The target is the Holliday junction resolvasome RuvABC endonuclease subunit from Alphaproteobacteria.

Target sequence: MSLARRPHPSIEQQTGKEPPMAHASLTPSPAITPAGGTPVLLALDLGTTTGWALRAADGLITSGTVSFRPSRYDGGGMRYVRFRAWLERLATDAGPIGAIHFEEVRRHVGTDAAHVFGGLLATLTAWAETAGVPYQGVPVGTIKRHATDKGNAPKEAMIAAARARGFSPADDNEADAIAILFWAIETAGGVA

Starting minibinder sequence: RIEKMREVLRETIEHAKKNGNPELAIKRLEFFKYSEFGEEDDSEEKKKMRKELEEAKREILELQ

Backbone model:
């Protein structure tokens, strides 16, 4: 029974007391937009090894993976400190991020995986609220169906789909991030 | 892994030549270096990747 599926609600609606962003816009319109710029889009497949894909302001798409596995000398919170630092560095180097899309995961192989995903998601969304960056979770079946025509595509098919678009993903984490990015480009925004 | 980096370098250089934004191209390479290696790099594969990234940055700077 899943008839009441909804997109991830905005955090303003979840805070209860926060007015909508529509109150006297903080930046009603930018006076100047750089020529040739496009909205920066970030796609994330969250996990201890996180896949990422980015469309920069000049339109170039890059992708990769990054590990947030703590060392034996790290406290348990260091993976989240490193993830936030990674986000801050990306925003500094790529410029203001226009939107973040991530794979929405409802089931995990175990309790530890669920806790890590939840912690990374909390870190991401708290950072995005502070930075003023919109974010949206996308159901995994939706991403896979867009990329491969099969909502339950295996990792090999996701890798093949990324290769068909001209990328060389290192693993399924990167391939999934590429798929999320292209879903965002080709369906949610309609922007080329 | 090194083939993927070389693809990123080639695409970044070509894109900078066509679009005239060397500052963004250099920042793209700096972020890629940070994300792949962090602040330190102690493997031979990562040392080779870092060297190739620095060569690409020099090529992009010469577009100015």
């Amino acid at each position: 029974m899943s008839l009441a599926r909804r997109p991830h609600p905005s955090i303003e609606q979840q805070t209860g007391k926060e007015p909508p962003m529509a109150h006297a816009s903080l930046t009603p319109s930018p006076a100047i937009t750089p020529a040739g710029g496009t909205p920066v889009l970030l796609a994330l497949d969250l996990g201890t090894t996180t896949g990422w894909a980015l469309r920069a302001a000049d339109g170039l798409i890059t992708s990769g993976t990054v590990s947030f596995r703590p060392s034996r000398y790290d406290g348990g919170g260091m993976r989240y400190v490193r993830f936030r630092a990674w986000l801050e560095r990306l925003a500094t180097d790529a410029g203001p991020i226009g939107a973040i899309h991530f794979e929405e995961v409802r089931r995990h192989v175990g309790t530890d995986a669920a806790h890590v995903f939840g912690g990374l998601l909390a870190t991401l969304t708290a950072w995005a609220e502070t930075a003023g960056v919109p974010y949206q979770g996308v159901p995994v079946g939706t991403i896979k169906r867009h990329a491969t025509d099969k909502g339950n595509a295996p990792k090999e098919a996701m890798i093949a789909a990324a290769r068909a678009r001209g990328f060389s993903p290192a693993d399924d984490n990167e391939a999934d991030a590429i798929a999320i990015l292209f879903w965002a480009i080709e369906t949610a925004g309609g922007v080329a | 892994r090194i083939e993927k980096m070389r693809e990123v370098l080639r695409e970044t250089i070509e894109h900078a030549k066509k679009n005239g934004n060397p500052e963004l191209a250099i920042k793209r390479l700096e972020f890629f270096k940070y994300s792949e290696f962090g602040e330190e790099d102690d493997s031979e594969e990562k040392k080779k990747m870092r060297k190739e990234l620095e060569e690409a940055k020099r090529e992009i700077l010469e577009l100015q």

All structures and binding effects here are predictions from computer-modelled interfaces, not measurements.

In terms of predicted binding, the swap E30I is a large step backward from the starting design, which serves as the template until a variant beats it. E30, on the binder's second helix, only grazes the target's R89 and D93, yet with isoleucine there the binder has no reliable placement. The glutamate may offer a useful negative charge near R89, though such light contact hardly explains so large a loss.

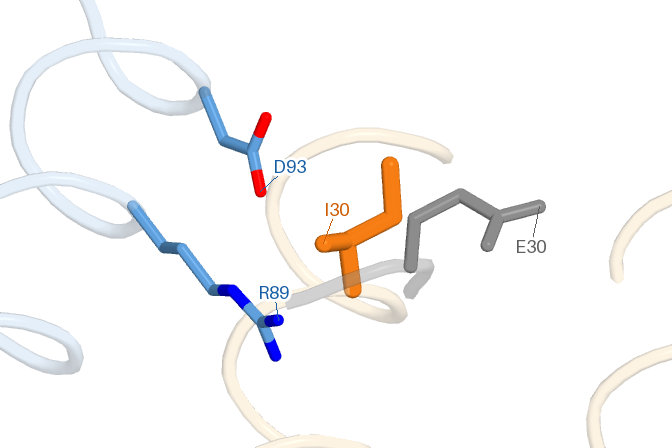
E30I beside target R89 and D93, with the old side chain in gray, the new one in orange and target residues in blue. Each close-up shows one of several predicted models, with close polar atoms joined by dashes; only those that persist from model to model count as bonds in the text.

Once H15F is introduced, the binder is predicted to bind much more loosely. H15, on the binder's first helix, rests against the target's D58 and L60 and hydrogen-bonds to both the backbone and the side chain of D58. The variant settles into no clear position. Phenylalanine keeps a flat ring but lacks histidine's nitrogens, which suggests that this site needs hydrogen bonding as well as shape.

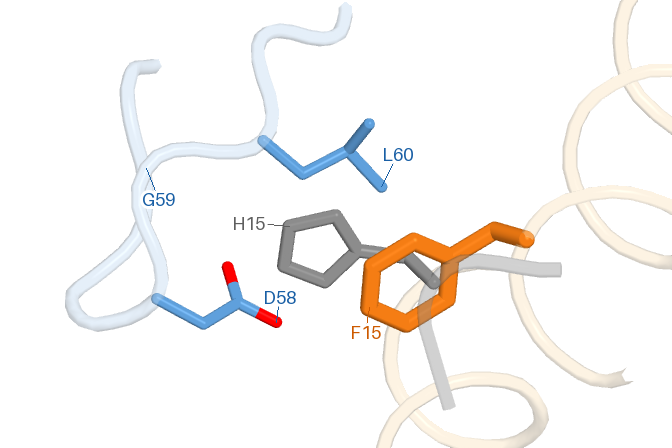
H15F with target D58, G59 and L60.

Modelling suggests that E11I and N21F together severely hinder recognition of the target. In the template, binder E11 brushes the target's L60, while N21, in a binder loop, makes no lasting contact. Both swaps trade a polar side chain for a greasy one. The variant yields no trustworthy complex, and this result alone cannot assign the loss to either swap.

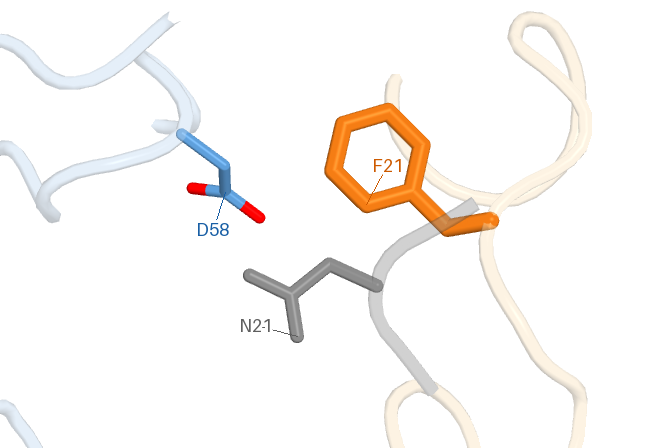
N21F near target D58, with the variant laid onto the template's pose.

Swapping in R28E makes the binder's predicted hold on the target far looser. R28, on the binder's second helix, forms a salt bridge with the target's D58 and lies against L60. Glutamate puts a negative charge where a positive one faced that aspartate. Turning attraction into repulsion is a likely reason that the variant finds no convincing way to dock.

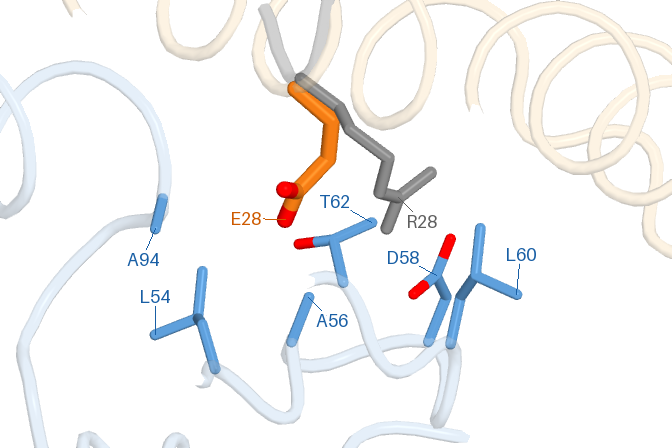
R28E overlaid on the template's pose, among target residues including A56, D58, L60 and T62.

With F31Y in place, the modelled binder falls far short of the template. Binder F31 nestles among the target's W52, W86, R89, L90 and D93, a pocket lined in good part by aromatic and aliphatic groups. Tyrosine adds only a hydroxyl, yet the binder's placement becomes uncertain. The pocket probably lacks either the room for that group or a well-placed partner to make up for the water it sheds.

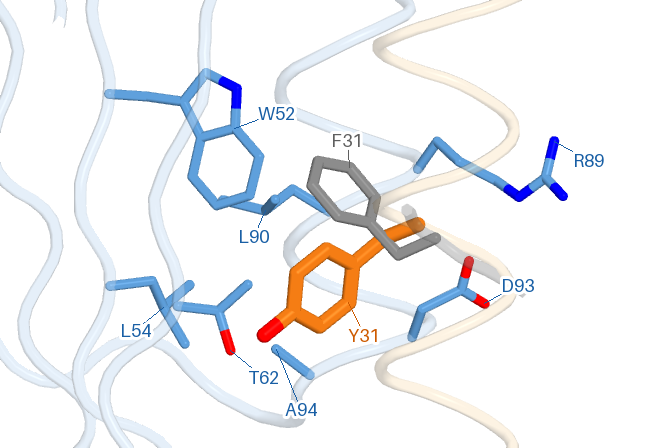
F31Y among target residues including W52, R89, L90 and D93.

For predicted binding, S35M is a major setback. The binder's S35 hydrogen-bonds to the target's W86, and the methionine variant has no dependable bound position. Methionine is much longer than serine and has no hydroxyl, so it plausibly gives up the bond and crowds the site at once.

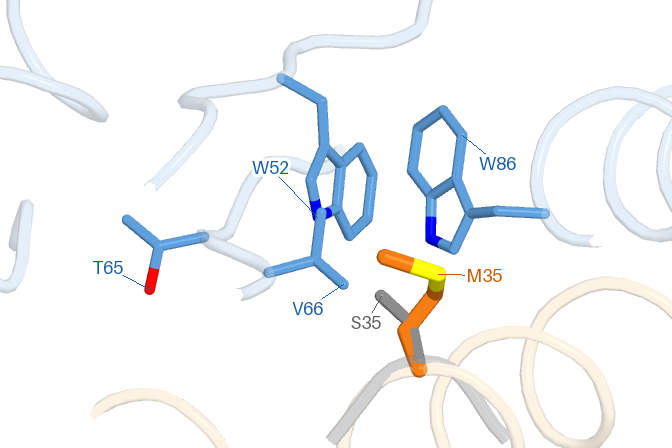
S35M laid onto the template's pose, with target W52, T65, V66 and W86.

Once E11I is made on its own, the binder is expected to bind more tightly. Where the binder's glutamate only skimmed the target's L60, isoleucine packs against it. A branched hydrocarbon is a natural neighbor for leucine, and hiding both from water probably supplies the gain. This also points to N21F as the trouble in the earlier pair. The E11I variant becomes the template.

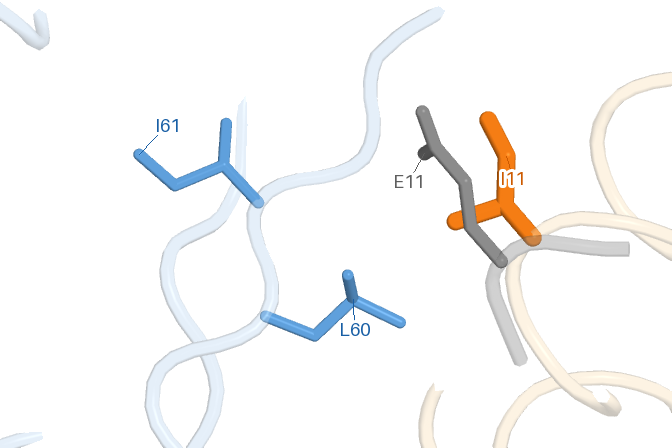
E11I beside target L60 and I61.

The model suggests that N19H with F37Y enhances recognition of the target. Position 19 is on the binder's first helix and position 37 on its second, and neither keeps a steady contact with the target before or after. The contacts do not explain the gain, and neither swap can claim it alone. Both join E11I in the template.

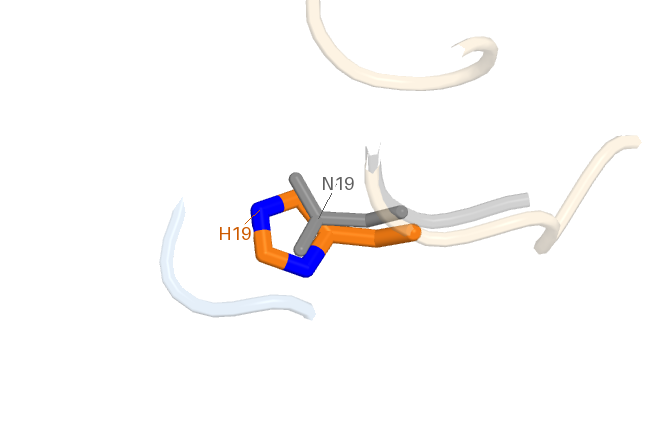
N19H, with no target residue close enough to draw.

Pairing H15L with L24H leaves the predicted grip on the target much looser. In the template, binder H15 hydrogen-bonds to the backbone of the target's D58 and leans on D58 and L60, while binder L24 sits against the same target loop at A57 and D58. The variant has no well-defined docking position. Losing the histidine's bond would fit the H15F result, but a polar ring in place of L24 could also spoil the fit.

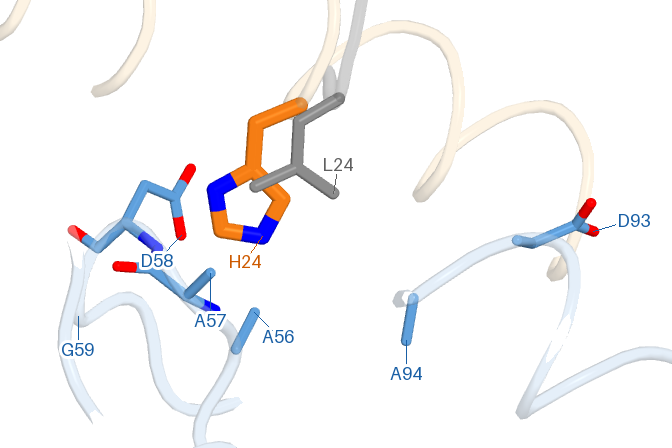
L24H overlaid on the template's pose, with target residues including A57, D58 and D93.

Carrying F31L and S35T, the binder is predicted to underperform the template badly. Binder F31 had filled the pocket around the target's W52, W86 and L90, and binder S35 had bonded to W86, but no credible complex now emerges. Leucine stays hydrophobic but gives up the broad ring, while threonine keeps the hydroxyl but adds a methyl. Either mild-looking change could upset a close fit.

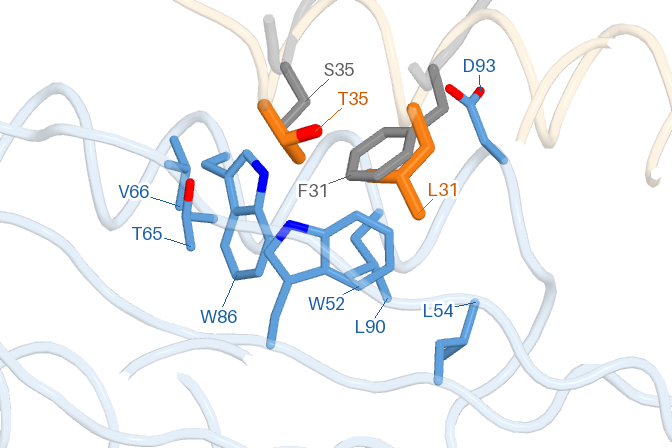
F31L and S35T with target residues including W52, V66, W86 and L90.

In computed binding, K33L is an improvement over the template. Neither lysine nor leucine at this spot on the binder's second helix stays in touch with the target, so the contacts offer no explanation. Leucine favors helices and might steady the one that carries F31 and S35, but that is a guess. K33L is carried forward.

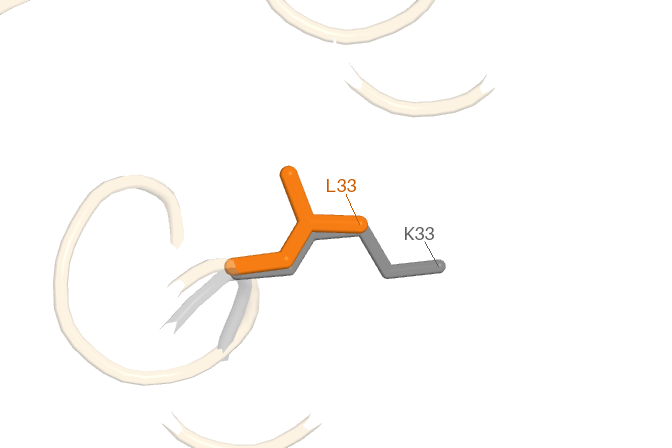
K33L, with no target residue near enough to show.

When N21F alone is added to this template, the binder is predicted to bind far more loosely. Binder N21 has no persistent target partner, yet the variant cannot be placed with confidence, just as when N21F accompanied E11I. The cause may lie within the binder: asparagine can adopt turn geometries that suit phenylalanine poorly, and this loop links the two helices that meet the target.

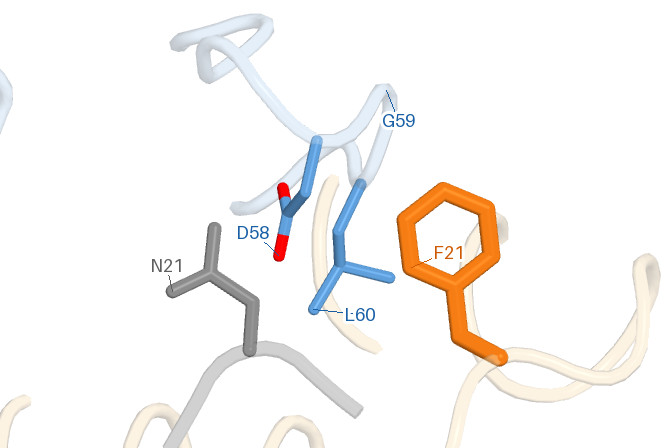
N21F laid onto the template's pose, with target D58, G59 and L60.

Our model suggests that combining R28D and F32M greatly hinders recognition. The template uses R28 for its salt bridge to the target's D58 and for contact with L60, and its F32 lies against the target's W52 and T62. The variant lacks a reliable bound arrangement. An acid facing D58 probably repels it, as with R28E, though the share owed to F32M cannot be separated out.

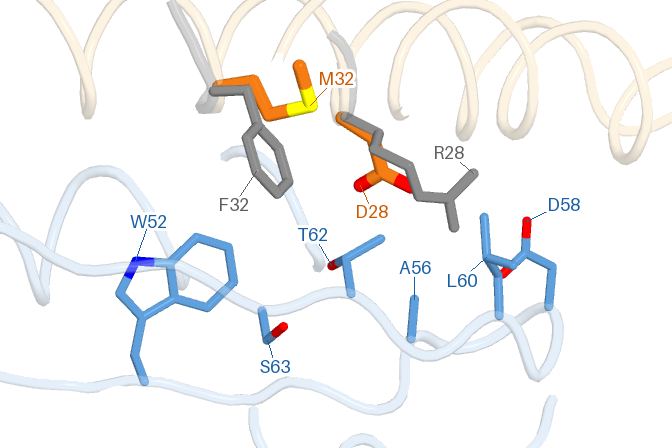
R28D and F32M overlaid on the template's pose, with target residues including W52, D58, L60 and T62.

The swap K4Q loosens the binder's predicted hold. K4, on the binder's first helix, hydrogen-bonds to the backbone of the target's S63 and forms a salt bridge with E174. Glutamine keeps neither interaction and only grazes the target's S168 and A170. The binder still docks, but it shifts, and its L24 loses contact with the target's A57. The lysine's charged tip seems to help hold the whole binder in register, and the template keeps it.

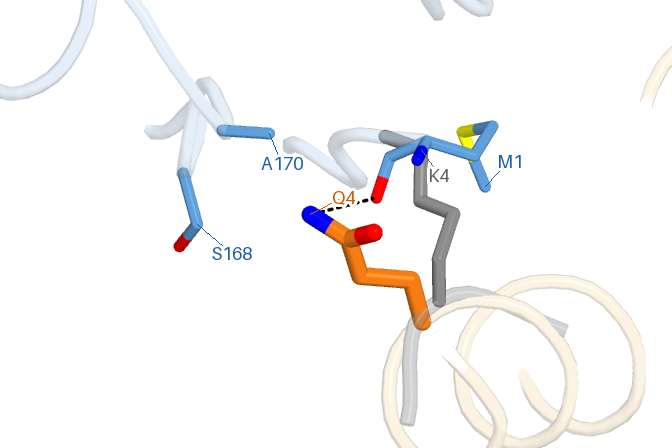
K4Q with target M1, S168 and A170, the old binder laid onto the new pose.

With F32H, E36L and E62A in place, the binder is predicted to outbind the template. Binder H32 still packs against the target's W52, as phenylalanine did, and turns a simple contact with the target's T62 into a hydrogen bond. Binder position 36 just brushes the target's T65 before and after, and position 62, on the binder's third helix, has no steady contact either way. The new bond is an appealing explanation, but the variant also sheds two negative charges, and no swap is tested alone. All three enter the template.

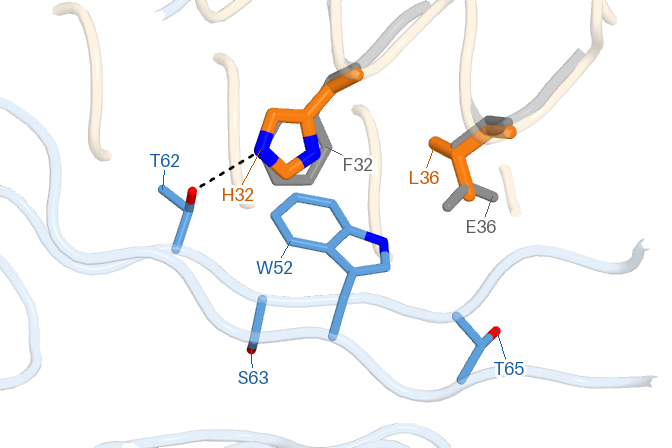
F32H and E36L with target W52, T62, S63 and T65.

As far as predicted binding goes, the trio of E7Q, Y34E and S35V is a long step backward. Binder E7 only skims the target's S168, but binder Y34 lies against the target's W86 and R89, and binder S35 hydrogen-bonds to W86. The variant has no clear docking position. Removing both an aromatic ring and a hydroxyl from around W86 seems the likeliest cause, although the three effects are entangled.

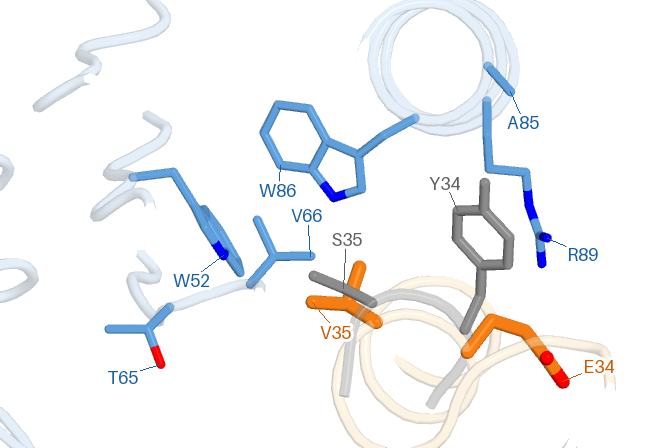
S35V and Y34E with target residues including V66, A85, W86 and R89.

Once it carries S35R, the binder is expected to bind much more loosely. The binder's serine had reached the target's W86 with a short hydrogen bond, and with arginine the model finds no convincing complex. Arginine is polar, but it is also long, charged and poor at accepting hydrogen bonds. Together with the methionine, threonine and valine variants, this suggests a tight space suited to serine, though the last two came with other swaps.

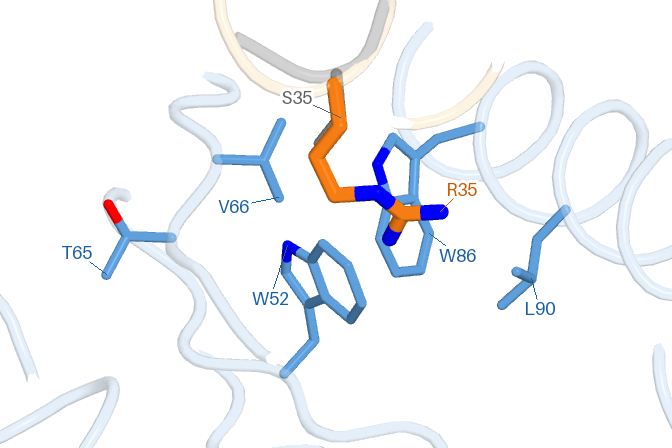
S35R laid onto the template's pose, with target W52, T65, V66, W86 and L90.

Modelling suggests that K27R leaves recognition of the target about the same. K27, on the binder's second helix, rests against the target's D93. Arginine keeps that contact and the positive charge, and adds a hydrogen bond to the D93 backbone. The extra bond brings no clear benefit, perhaps because it merely replaces one with water. The template keeps K27.

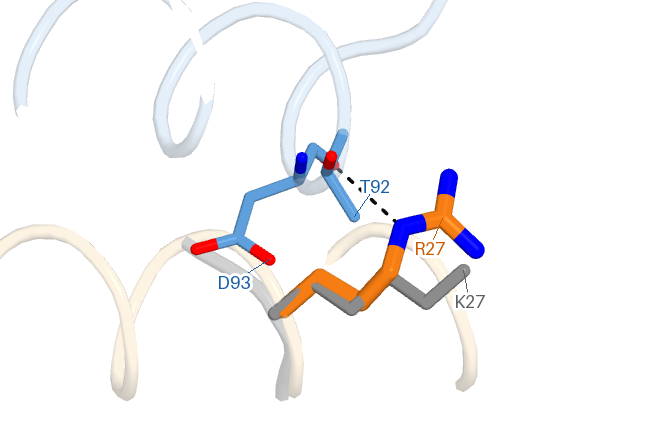
K27R beside target T92 and D93.

The best design overall carries E11I, N19H, F32H, K33L, E36L, F37Y and E62A. It is predicted to bind far better than the starting design, and its interface is modelled with confidence.

Final sequence: RIEKMREVLRITIEHAKKHGNPELAIKRLEFHLYSLYGEEDDSEEKKKMRKELEEAKREILALQ

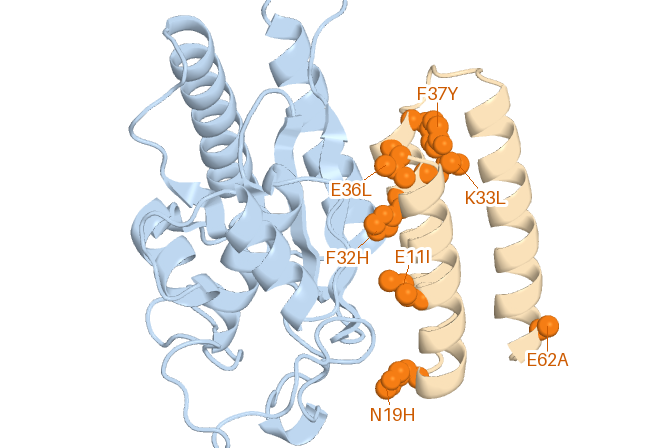
The final complex, with the target in pale blue, the binder in pale orange and the side chains that differ from the start as orange spheres.

Against this target, the predictions favor a binder that meets the tryptophan-lined patch with closely fitted side chains. That means phenylalanine at binder position 31 for the pocket around the target's W52, W86 and L90, tyrosine at 34 against W86 and R89, and a small serine at 35 to hydrogen-bond with W86. Histidine at binder position 32 suits the target's W52 and T62, though its benefit is seen only alongside other swaps.

Around the target's D58 and L60, the favored binder offers a hydrogen-bonding histidine at 15, a positive arginine at 28, and hydrophobic side chains at 11 and 24. It also keeps lysine at 4 for the target's S63 and E174, and either lysine or arginine at 27 for the target's D93.

The predictions argue against an acid at binder position 28, a nonpolar residue at 15, an added hydroxyl at 31, anything bulkier than serine at 35, and losing the charge at 4. They also disfavor phenylalanine at 21 and isoleucine at 30, where the original polar residues appear to matter despite making little or no contact with the target.